The target was a PilZ domain-containing protein from Reinekea, possibly represented here by a single domain. Its site combined hydrophobic strand residues, including I13, M15, I34, I61 and I87, with loops bearing N36, G37, L64 and I66. All structures and effects on binding described here were inferred by computation, and none was measured.

Target sequence: MDDDQRQHPRTPIKMIVQMTLDQGQGLRVETRDISNGGIGIHRPTTPVTDWCVGMKVQAKIVGLPIEGPELTLSVVNISAARIGLKIL

Starting nanobody (VHH): QVQLQESGGGLVQAGGSLRLSCTVSGRIFSNGIMGWFRQAAGKGREFVAAMSWSDGNTYHTDSVKGRFTISKDSAKNTMYLQMNSLKPEDTAVYYCAHGVPLNARRGQFLYLNWGQGTQVTVSS

Co-folded model of the target and the binder:
Amino acid sequence: MDDDQRQHPRTPIKMIVQMTLDQGQGLRVETRDISNGGIGIHRPTTPVTDWCVGMKVQAKIVGLPIEGPELTLSVVNISAARIGLKIL
Amino acid sequence: QVQLQESGGGLVQAGGSLRLSCTVSGRIFSNGIMGWFRQAAGKGREFVAAMSWSDGNTYHTDSVKGRFTISKDSAKNTMYLQMNSLKPEDTAVYYCAHGVPLNARRGQFLYLNWGQGTQVTVSS
């Protein structure tokens, strides 16, 4: 898919996301890109959970001078290196 | 790397005007937002005004609506804040910021890059 034709273009951005999984487990991951309505993360190298499409997580972008918003994310694609998350 | 530099702050009497400038070094994202924030002594940083870079939509906090106007000069990569009818309550360090939408329909933006700030002091 050509980025110029996307309604919500992806911006390469490296930020730390604090995630809370369904069972309350905390996970810190690094973003790869951000768009309006979506976040791409680098797939963690140490498996903490079995990622699946439709899986929901709570998240907050951390390390900012101003605290980021609380987000609910849903997994929409999974690859060897990247996990795509929709902002609900 | 986006770097931001504010200018135009200073001391002004109540009722006066100032125009702040924010010059952007680097590329403003096509879907980006540019904003002005302010921080009074001993208080948190508060939103003042913002402009969506691609569509030009503007936003203002209620306390400045009608008095402050945000604008841009795309050829100069510069955003402006025209501040009229200034009040002592407007005294603060003013910051420009550059960011991206997280969820624009809900007004959720992420401000990634910040300037060093410029002092505005309004005397009574």
């Amino acid at each position: 898919m050509d980025d110029d034709q996307r309604q919500h273009p992806r911006t390469p951005i490296k930020m730390i996301v604090q995630m809370t999984l369904d069972q309350g487990q905390g996970l810190r991951v690094e973003t790869r890109d951000i768009s309006n309505g979506g976040i791409g993360i680098h797939r963690p190298t140490t498996p903490v959970t079995d990622w699946c499409v439709g899986m929901k997580v709570q998240a907050k972008i951390v390390g900012l001078p101003i605290e980021g918003p609380e987000l609910t994310l849903s997994v929409v694609n999974i690859s060897a290196a990247r996990i795509g998350l929709k902002i609900l | 790397q986006v770097q931001l530099q504010e200018s135009g702050g200073g001391l002004v009497q109540a009722g006066g005007s100032l125009r702040l400038s924010c010059t952007v070094s680097g590329r403003i994202f096509s879907n980006g937002i540019m904003g002005w924030f302010r921080q009074a002594a001993g208080k948190g940083r508060e939103f003042v005004a913002a402009m969506s870079w691609s569509d030009g939509n503007t936003y203002h906090t209620d306390s400045v609506k009608g008095r402050f106007t945000i604008s841009k000069d795309s050829a100069k990569n510069t955003m402006y804040l025209q501040m009229n009818s200034l009040k002592p309550e407007d005294t603060a360090v003013y910051y420009c910021a550059h960011g991206v939408p997280l969820n624009a329909r809900r007004g959720q933006f992420l401000y990634l890059n910040w300037g060093q700030g410029t002092q505005v002091t309004v005397s009574s």

Residues were numbered sequentially along each chain, not by an antibody scheme. The binder met the site mainly through CDR3, with F29 and N31 of CDR1 near target T11 and P9, and framework residues R45 and W114 against target I66. Each trial altered the binder and was compared with the incumbent, the best design up to that point.

Trial 1 made the CDR3 substitution R106T, where the arginine had only grazed target L88. The variant underperformed in silico. It could not be placed on the target with confidence, and so faint an original contact did little to explain why.

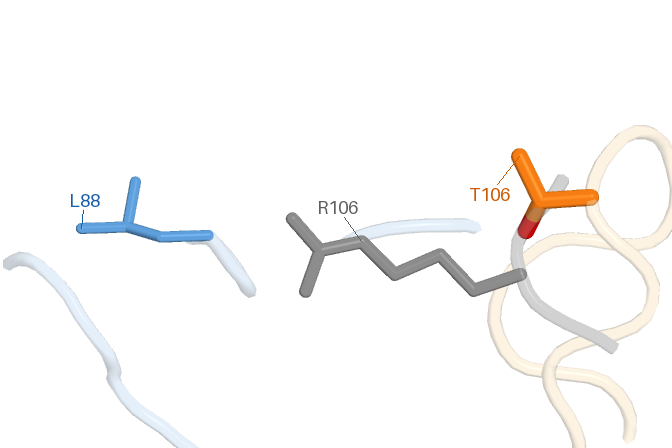
R106T beside target L88, with the old side chain in gray, the new one in orange and target residues in blue. In every panel, a dashed line is a polar contact in that particular model; the text counts only contacts that most of the models share.

Trial 2 combined F29L in CDR1 with A104H in CDR3. F29 had rested on target T11, and the backbone of A104 had formed a hydrogen bond to target N36. Together the substitutions were expected to reduce affinity sharply, and no reliable binding mode emerged. Lost ring contact or crowding by the histidine could have been responsible, but the two effects could not be separated.

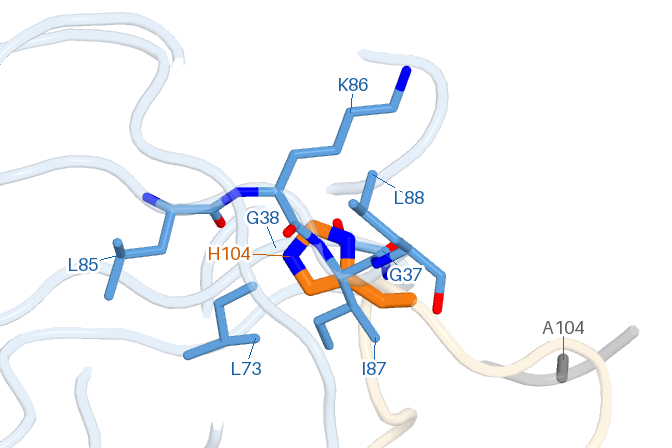
A104H, overlaid on the incumbent's pose, near target G37, G38, L73 and L85 to L88.

Trial 3 paired V100L and L110F, both in CDR3. V100 had touched target I13, while L110 had lain against target I61 and L64. This variant outperformed the starting design in silico and became the incumbent. L100 now reached target T11 as well as I13, F110 added target M15 and I34, and binder L102 gained a contact with target L71. The larger side chains probably covered the hydrophobic surface more fully, although neither could be credited alone.

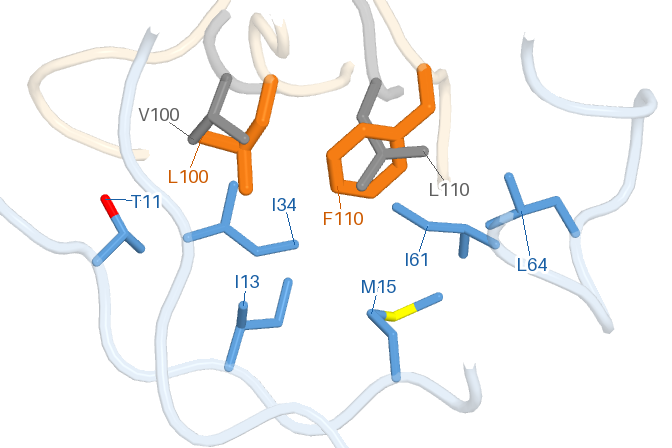
V100L and L110F among target T11, I13, M15, I34, I61 and L64.

Trial 4 introduced L102T in CDR3. The leucine had nestled among target I61, P69, L71 and I87, with a main-chain hydrogen bond to the backbone of target G37. A large drop in affinity was expected, and the variant's placement was uncertain. Threonine, being shorter and partly polar, probably left this hydrophobic pocket poorly filled.

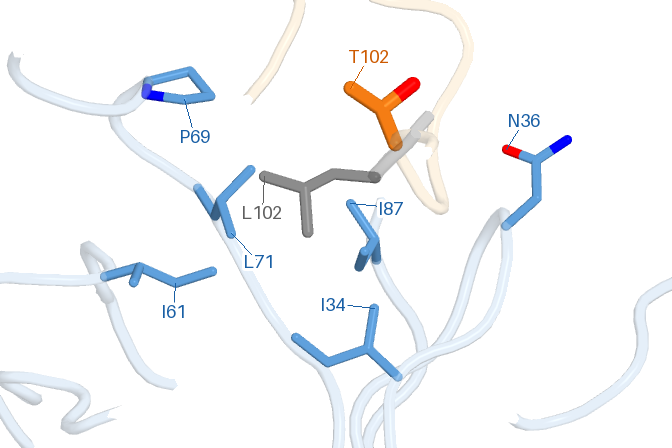
L102T, overlaid on the incumbent's pose, with target I34, N36, I61, P69, L71 and I87.

In trial 5, F29S was combined with L102I. F29 had contacted target T11 and I13, and L102 had occupied the pocket beside target G37. The pair underperformed badly in silico, yielding no dependable pose. Serine removed a large nonpolar surface and isoleucine moved a branch closer to the backbone, so either might have disturbed the fit.

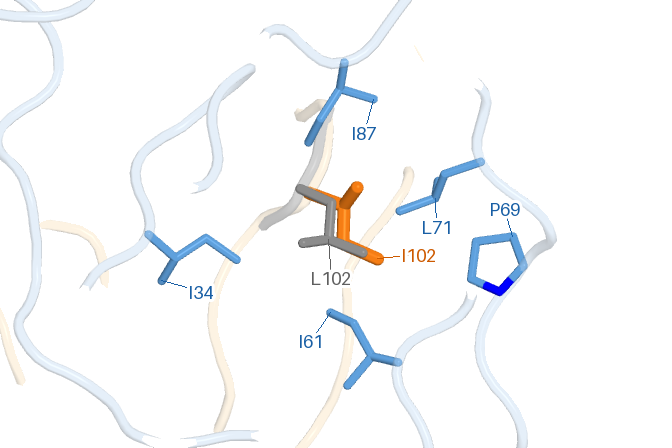
L102I with target I34, I61, P69, L71 and I87.

Trial 6 tested N31R in CDR1, replacing an asparagine that was hydrogen bonded to target T11 in the incumbent. The substitution was expected to reduce affinity greatly. With no trustworthy model of the complex, the cause stayed open, though a long, charged side chain may have been a poor replacement for a compact amide.

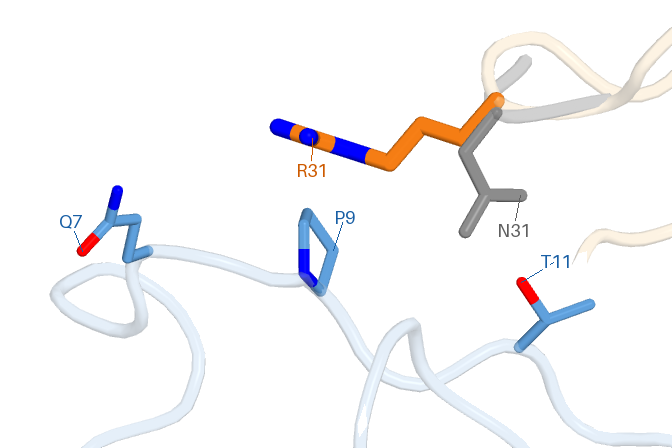
N31R, overlaid on the incumbent's pose, near target Q7, P9 and T11.

Trial 7 brought P101F into CDR3, at a proline that had leaned against target N36. In silico, it underperformed the incumbent. The phenylalanine still met N36, but binder F110 lost its contact with target M15. The bulky ring may have nudged the loop without gaining a new partner.

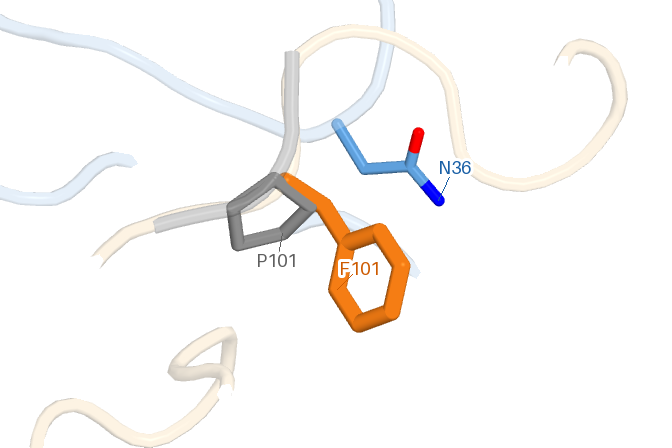
P101F next to target N36.

Trial 8 made R106K. In the incumbent, the arginine donated a hydrogen bond to the backbone of target L88. Lysine was expected to enhance affinity and was carried forward. It made the same hydrogen bond, so the contacts did not explain the gain. Taken with the threonine result, this suggested a preference for a long donor able to reach the target's C-terminal residue.

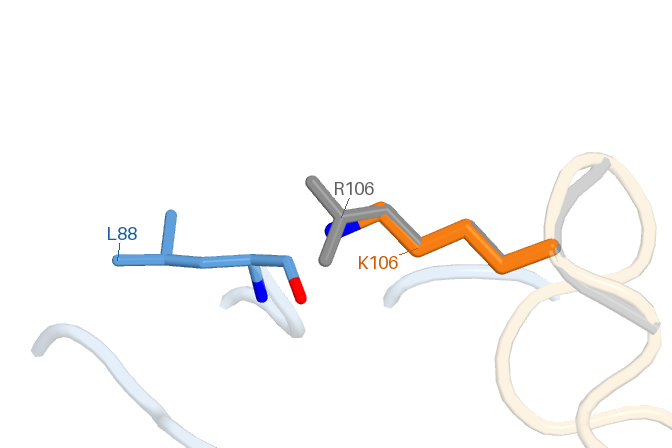
R106K beside target L88.

The substitution in trial 9 was F29Y, which added a hydroxyl to the ring lying across target T11 and I13. The design fell far behind the incumbent in silico. Tyrosine kept the T11 contact but lost I13, perhaps because the ring shifted to accommodate its polar tip.

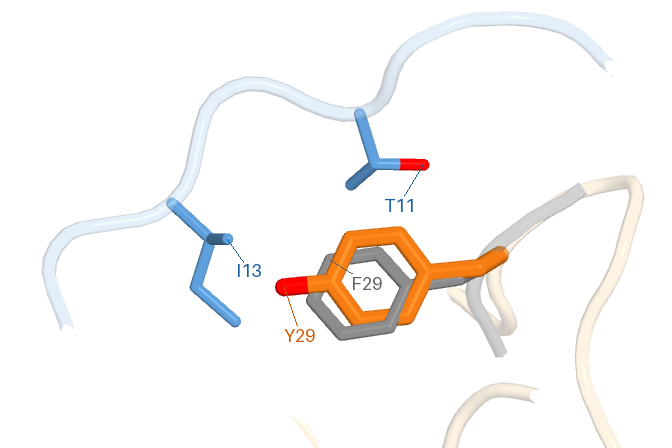
F29Y with target T11 and I13.

Trial 10 examined F110Y, where the phenylalanine had spanned target I13, M15, I34, I61 and L64. Affinity was expected to fall substantially. The tyrosine retained I13, M15 and I34 but no longer reached I61 or L64. A hydroxyl is costly to bury without a hydrogen-bond partner, which may have displaced the ring from that side of the patch.

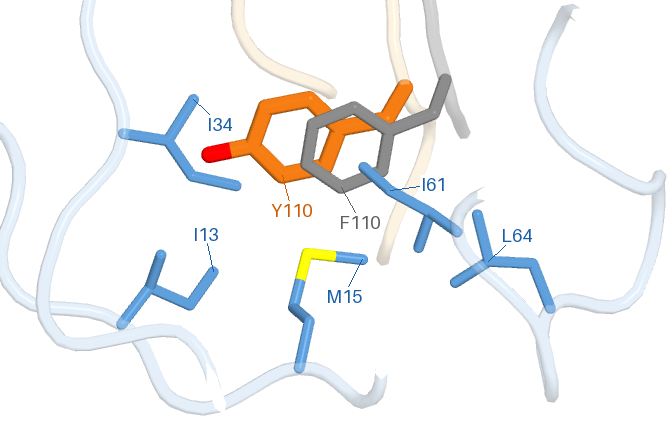
F110Y among target I13, M15, I34, I61 and L64.

Trial 11 replaced the proline against target N36 through P101I. The variant outperformed the incumbent in silico and took its place. Isoleucine touched the same target residue and no other, leaving the reason unclear. A moderately sized branched side chain might have fitted against N36 better than either proline or phenylalanine.

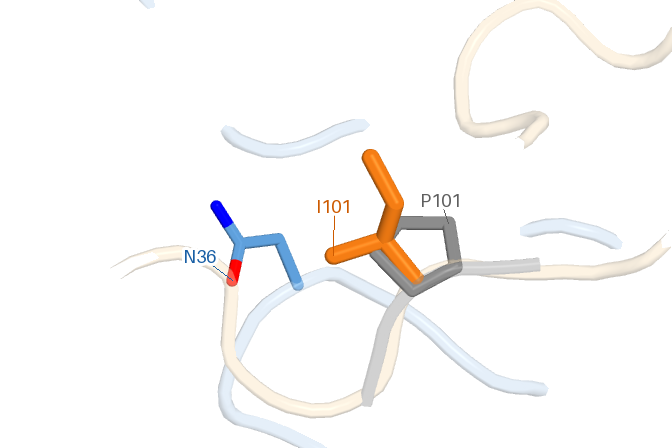
P101I next to target N36.

Trial 12 tested Q108L in CDR3, where the glutamine had rested against target P69. The change was expected to reduce affinity by a wide margin. Leucine kept P69 and added target L71, binder N103 gained a hydrogen bond to the backbone of target I87, and F110 picked up target E67 and G68. However, L102 lost target I61, F110 lost target I34, and binder L112 lost target M15. The loop appeared to have traded central hydrophobic contacts for less useful peripheral ones.

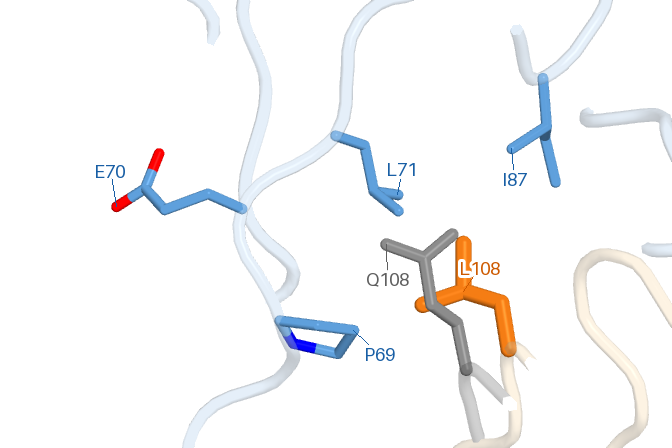
Q108L near target P69, E70, L71 and I87.

In trial 13, F110V shortened a side chain that had contacted target M15, I34, I61 and L64. The two designs performed about equally in silico, and F110 was retained. Valine held M15, I61 and L64, while binder L102 took up the contact with I34. This compensation suggested that the patch could accept a nonpolar residue without an aromatic ring.

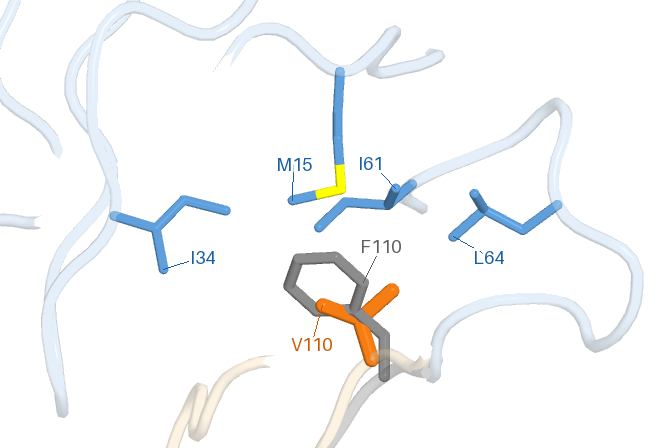
F110V among target M15, I34, I61 and L64.

Trial 14 applied F110Y to the incumbent now carrying I101, in which the phenylalanine touched target M15, I34, I61 and L64. The variant underperformed heavily in silico. Tyrosine contacted target M15, I61 and G68, giving up I34 and L64, and binder W114 lost target P65. The details differed from trial 10, but both results were consistent with a hydroxyl being unwelcome on this patch.

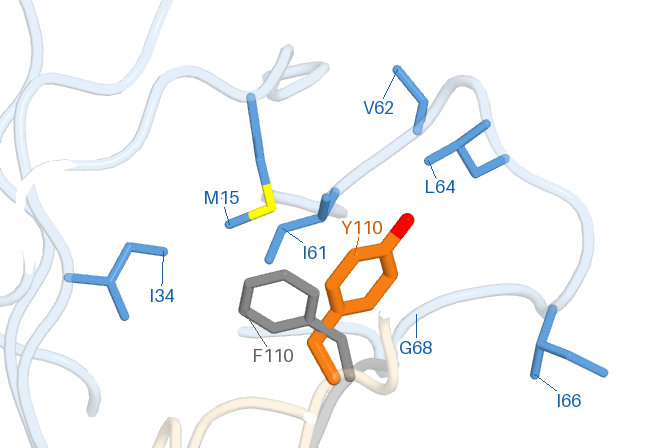
F110Y with target M15, I34, I61, V62, L64, I66 and G68.

Trial 15 joined K106R with Y111T in CDR3. K106 had been hydrogen bonded to the backbone of target L88, and Y111 had only brushed target L64 and P65. The combination was expected to reduce affinity markedly. Arginine kept the hydrogen bond and also lay against L88, threonine remained marginal to the interface, and binder Q108 lost target P69. Trial 8 had already favored lysine over arginine, and Y111 may have supported the loop's shape, but the loss could not be apportioned.

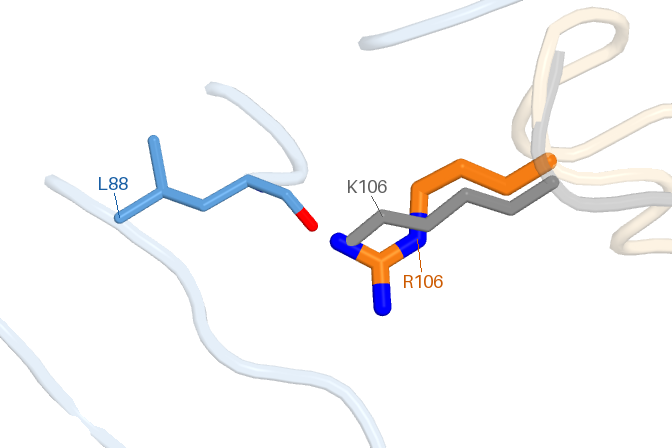
K106R beside target L88.

Trial 16 made S30H in CDR1, at a serine that had scarcely reached target P9. Expected affinity was essentially unchanged, so the serine stayed. Histidine made fuller contact with P9, but this added surface at the rim of the site seemed to count for little.

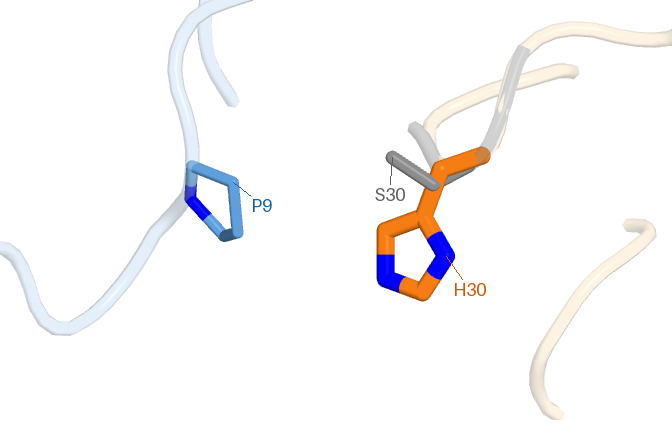
S30H next to target P9.

Trial 17 introduced L102S at the leucine that sat among target I61, P69, L71 and I87 and bonded through its backbone to target G37. The variant was far outperformed in silico by the incumbent, and its position on the target was unresolved. As with threonine, a small polar group probably could not replace the leucine's hydrophobic bulk.

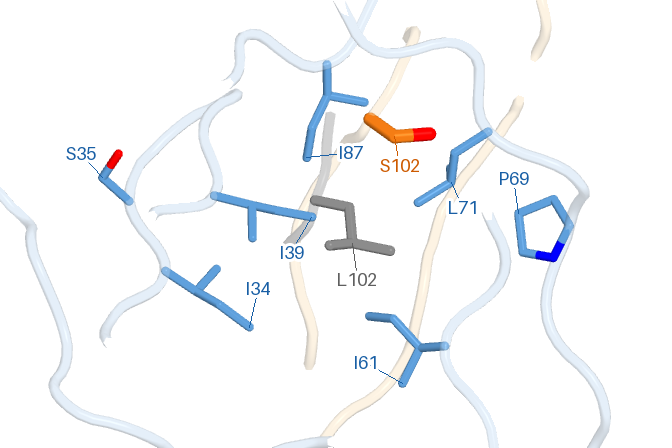
L102S with target I34, S35, I39, I61, P69, L71 and I87.

Trial 18 tested N31L. In this incumbent, the asparagine made only slight contact with target P9, T11, I34, S35 and N36. Leucine was expected to reduce affinity severely. It settled against I34, S35 and N36, but binder L100 lost target T11 and I101 lost target N36. The new side chain may have intruded on space used by CDR3, and together with N31R this pointed to a preference for a small, neutral, polar residue.

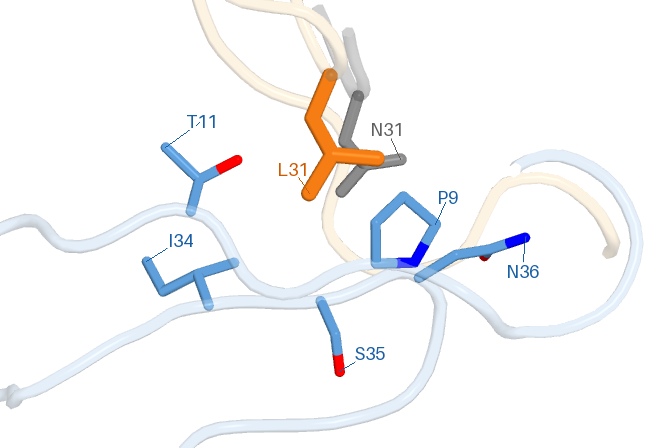
N31L near target P9, T11, I34, S35 and N36.

In trial 19, L102E replaced the leucine lodged among target I61, P69, L71 and I87. The design underperformed by a large margin in silico and could not be positioned reliably. Burying a carboxylate among nonpolar side chains would be expected to carry a steep cost.

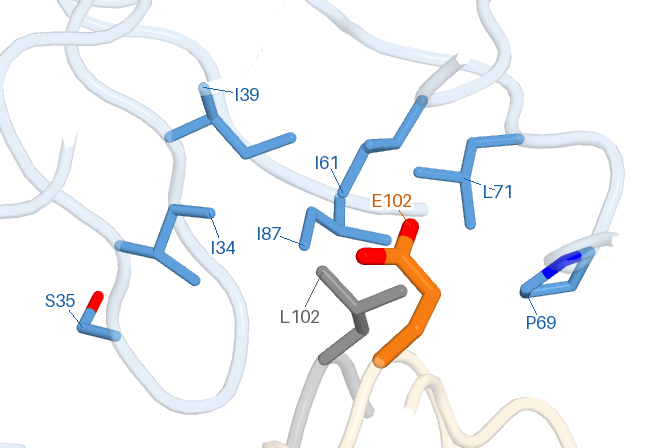
L102E, overlaid on the incumbent's pose, with target I34, S35, I39, I61, P69, L71 and I87.

The best design overall was the incumbent established in trial 11, carrying V100L, P101I, R106K and L110F. It far outperformed the starting nanobody in silico, and its interface was predicted with confidence.

Final sequence: QVQLQESGGGLVQAGGSLRLSCTVSGRIFSNGIMGWFRQAAGKGREFVAAMSWSDGNTYHTDSVKGRFTISKDSAKNTMYLQMNSLKPEDTAVYYCAHGLILNARKGQFFYLNWGQGTQVTVSS

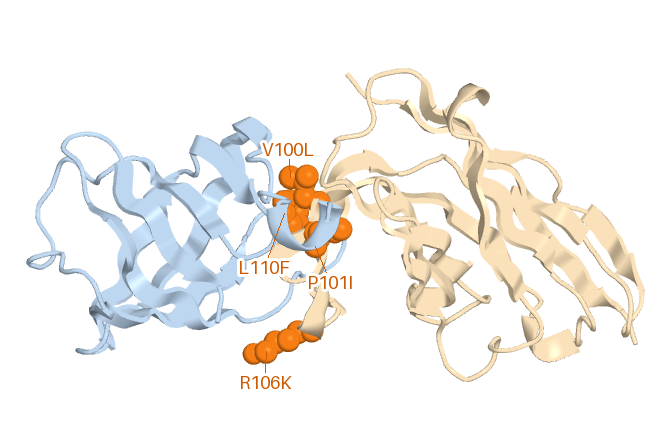
The final complex, with the target in pale blue, the binder in pale orange and side chains that differ from the start as orange spheres.

The predictions favored a binder whose CDR3 covered the target's hydrophobic surface while making hydrogen bonds to target G37, N36 and L88. Binder position 102 called for leucine in the pocket formed by target I61, P69, L71 and I87. Position 110 needed a nonpolar side chain over target M15, I61 and L64, with phenylalanine and valine about equal. Leucine at 100, adopted together with F110, covered target T11 and I13. Isoleucine was preferred at 101 against target N36, and lysine at 106 for the backbone of target L88. In CDR1, the models favored keeping F29 against target T11 and the compact N31, while position 30 tolerated serine or histidine. Binder A104, Q108, L112, R45 and W114 completed the interface, though of these only Q108 was varied alone.

The predictions argued against polar or charged residues at 102, tyrosine at 29 or 110, phenylalanine at 101, threonine at 106, arginine or leucine at 31, and leucine at 108. Above all, they disfavored gaining contacts at the edge of the site at the expense of the central hydrophobic ones.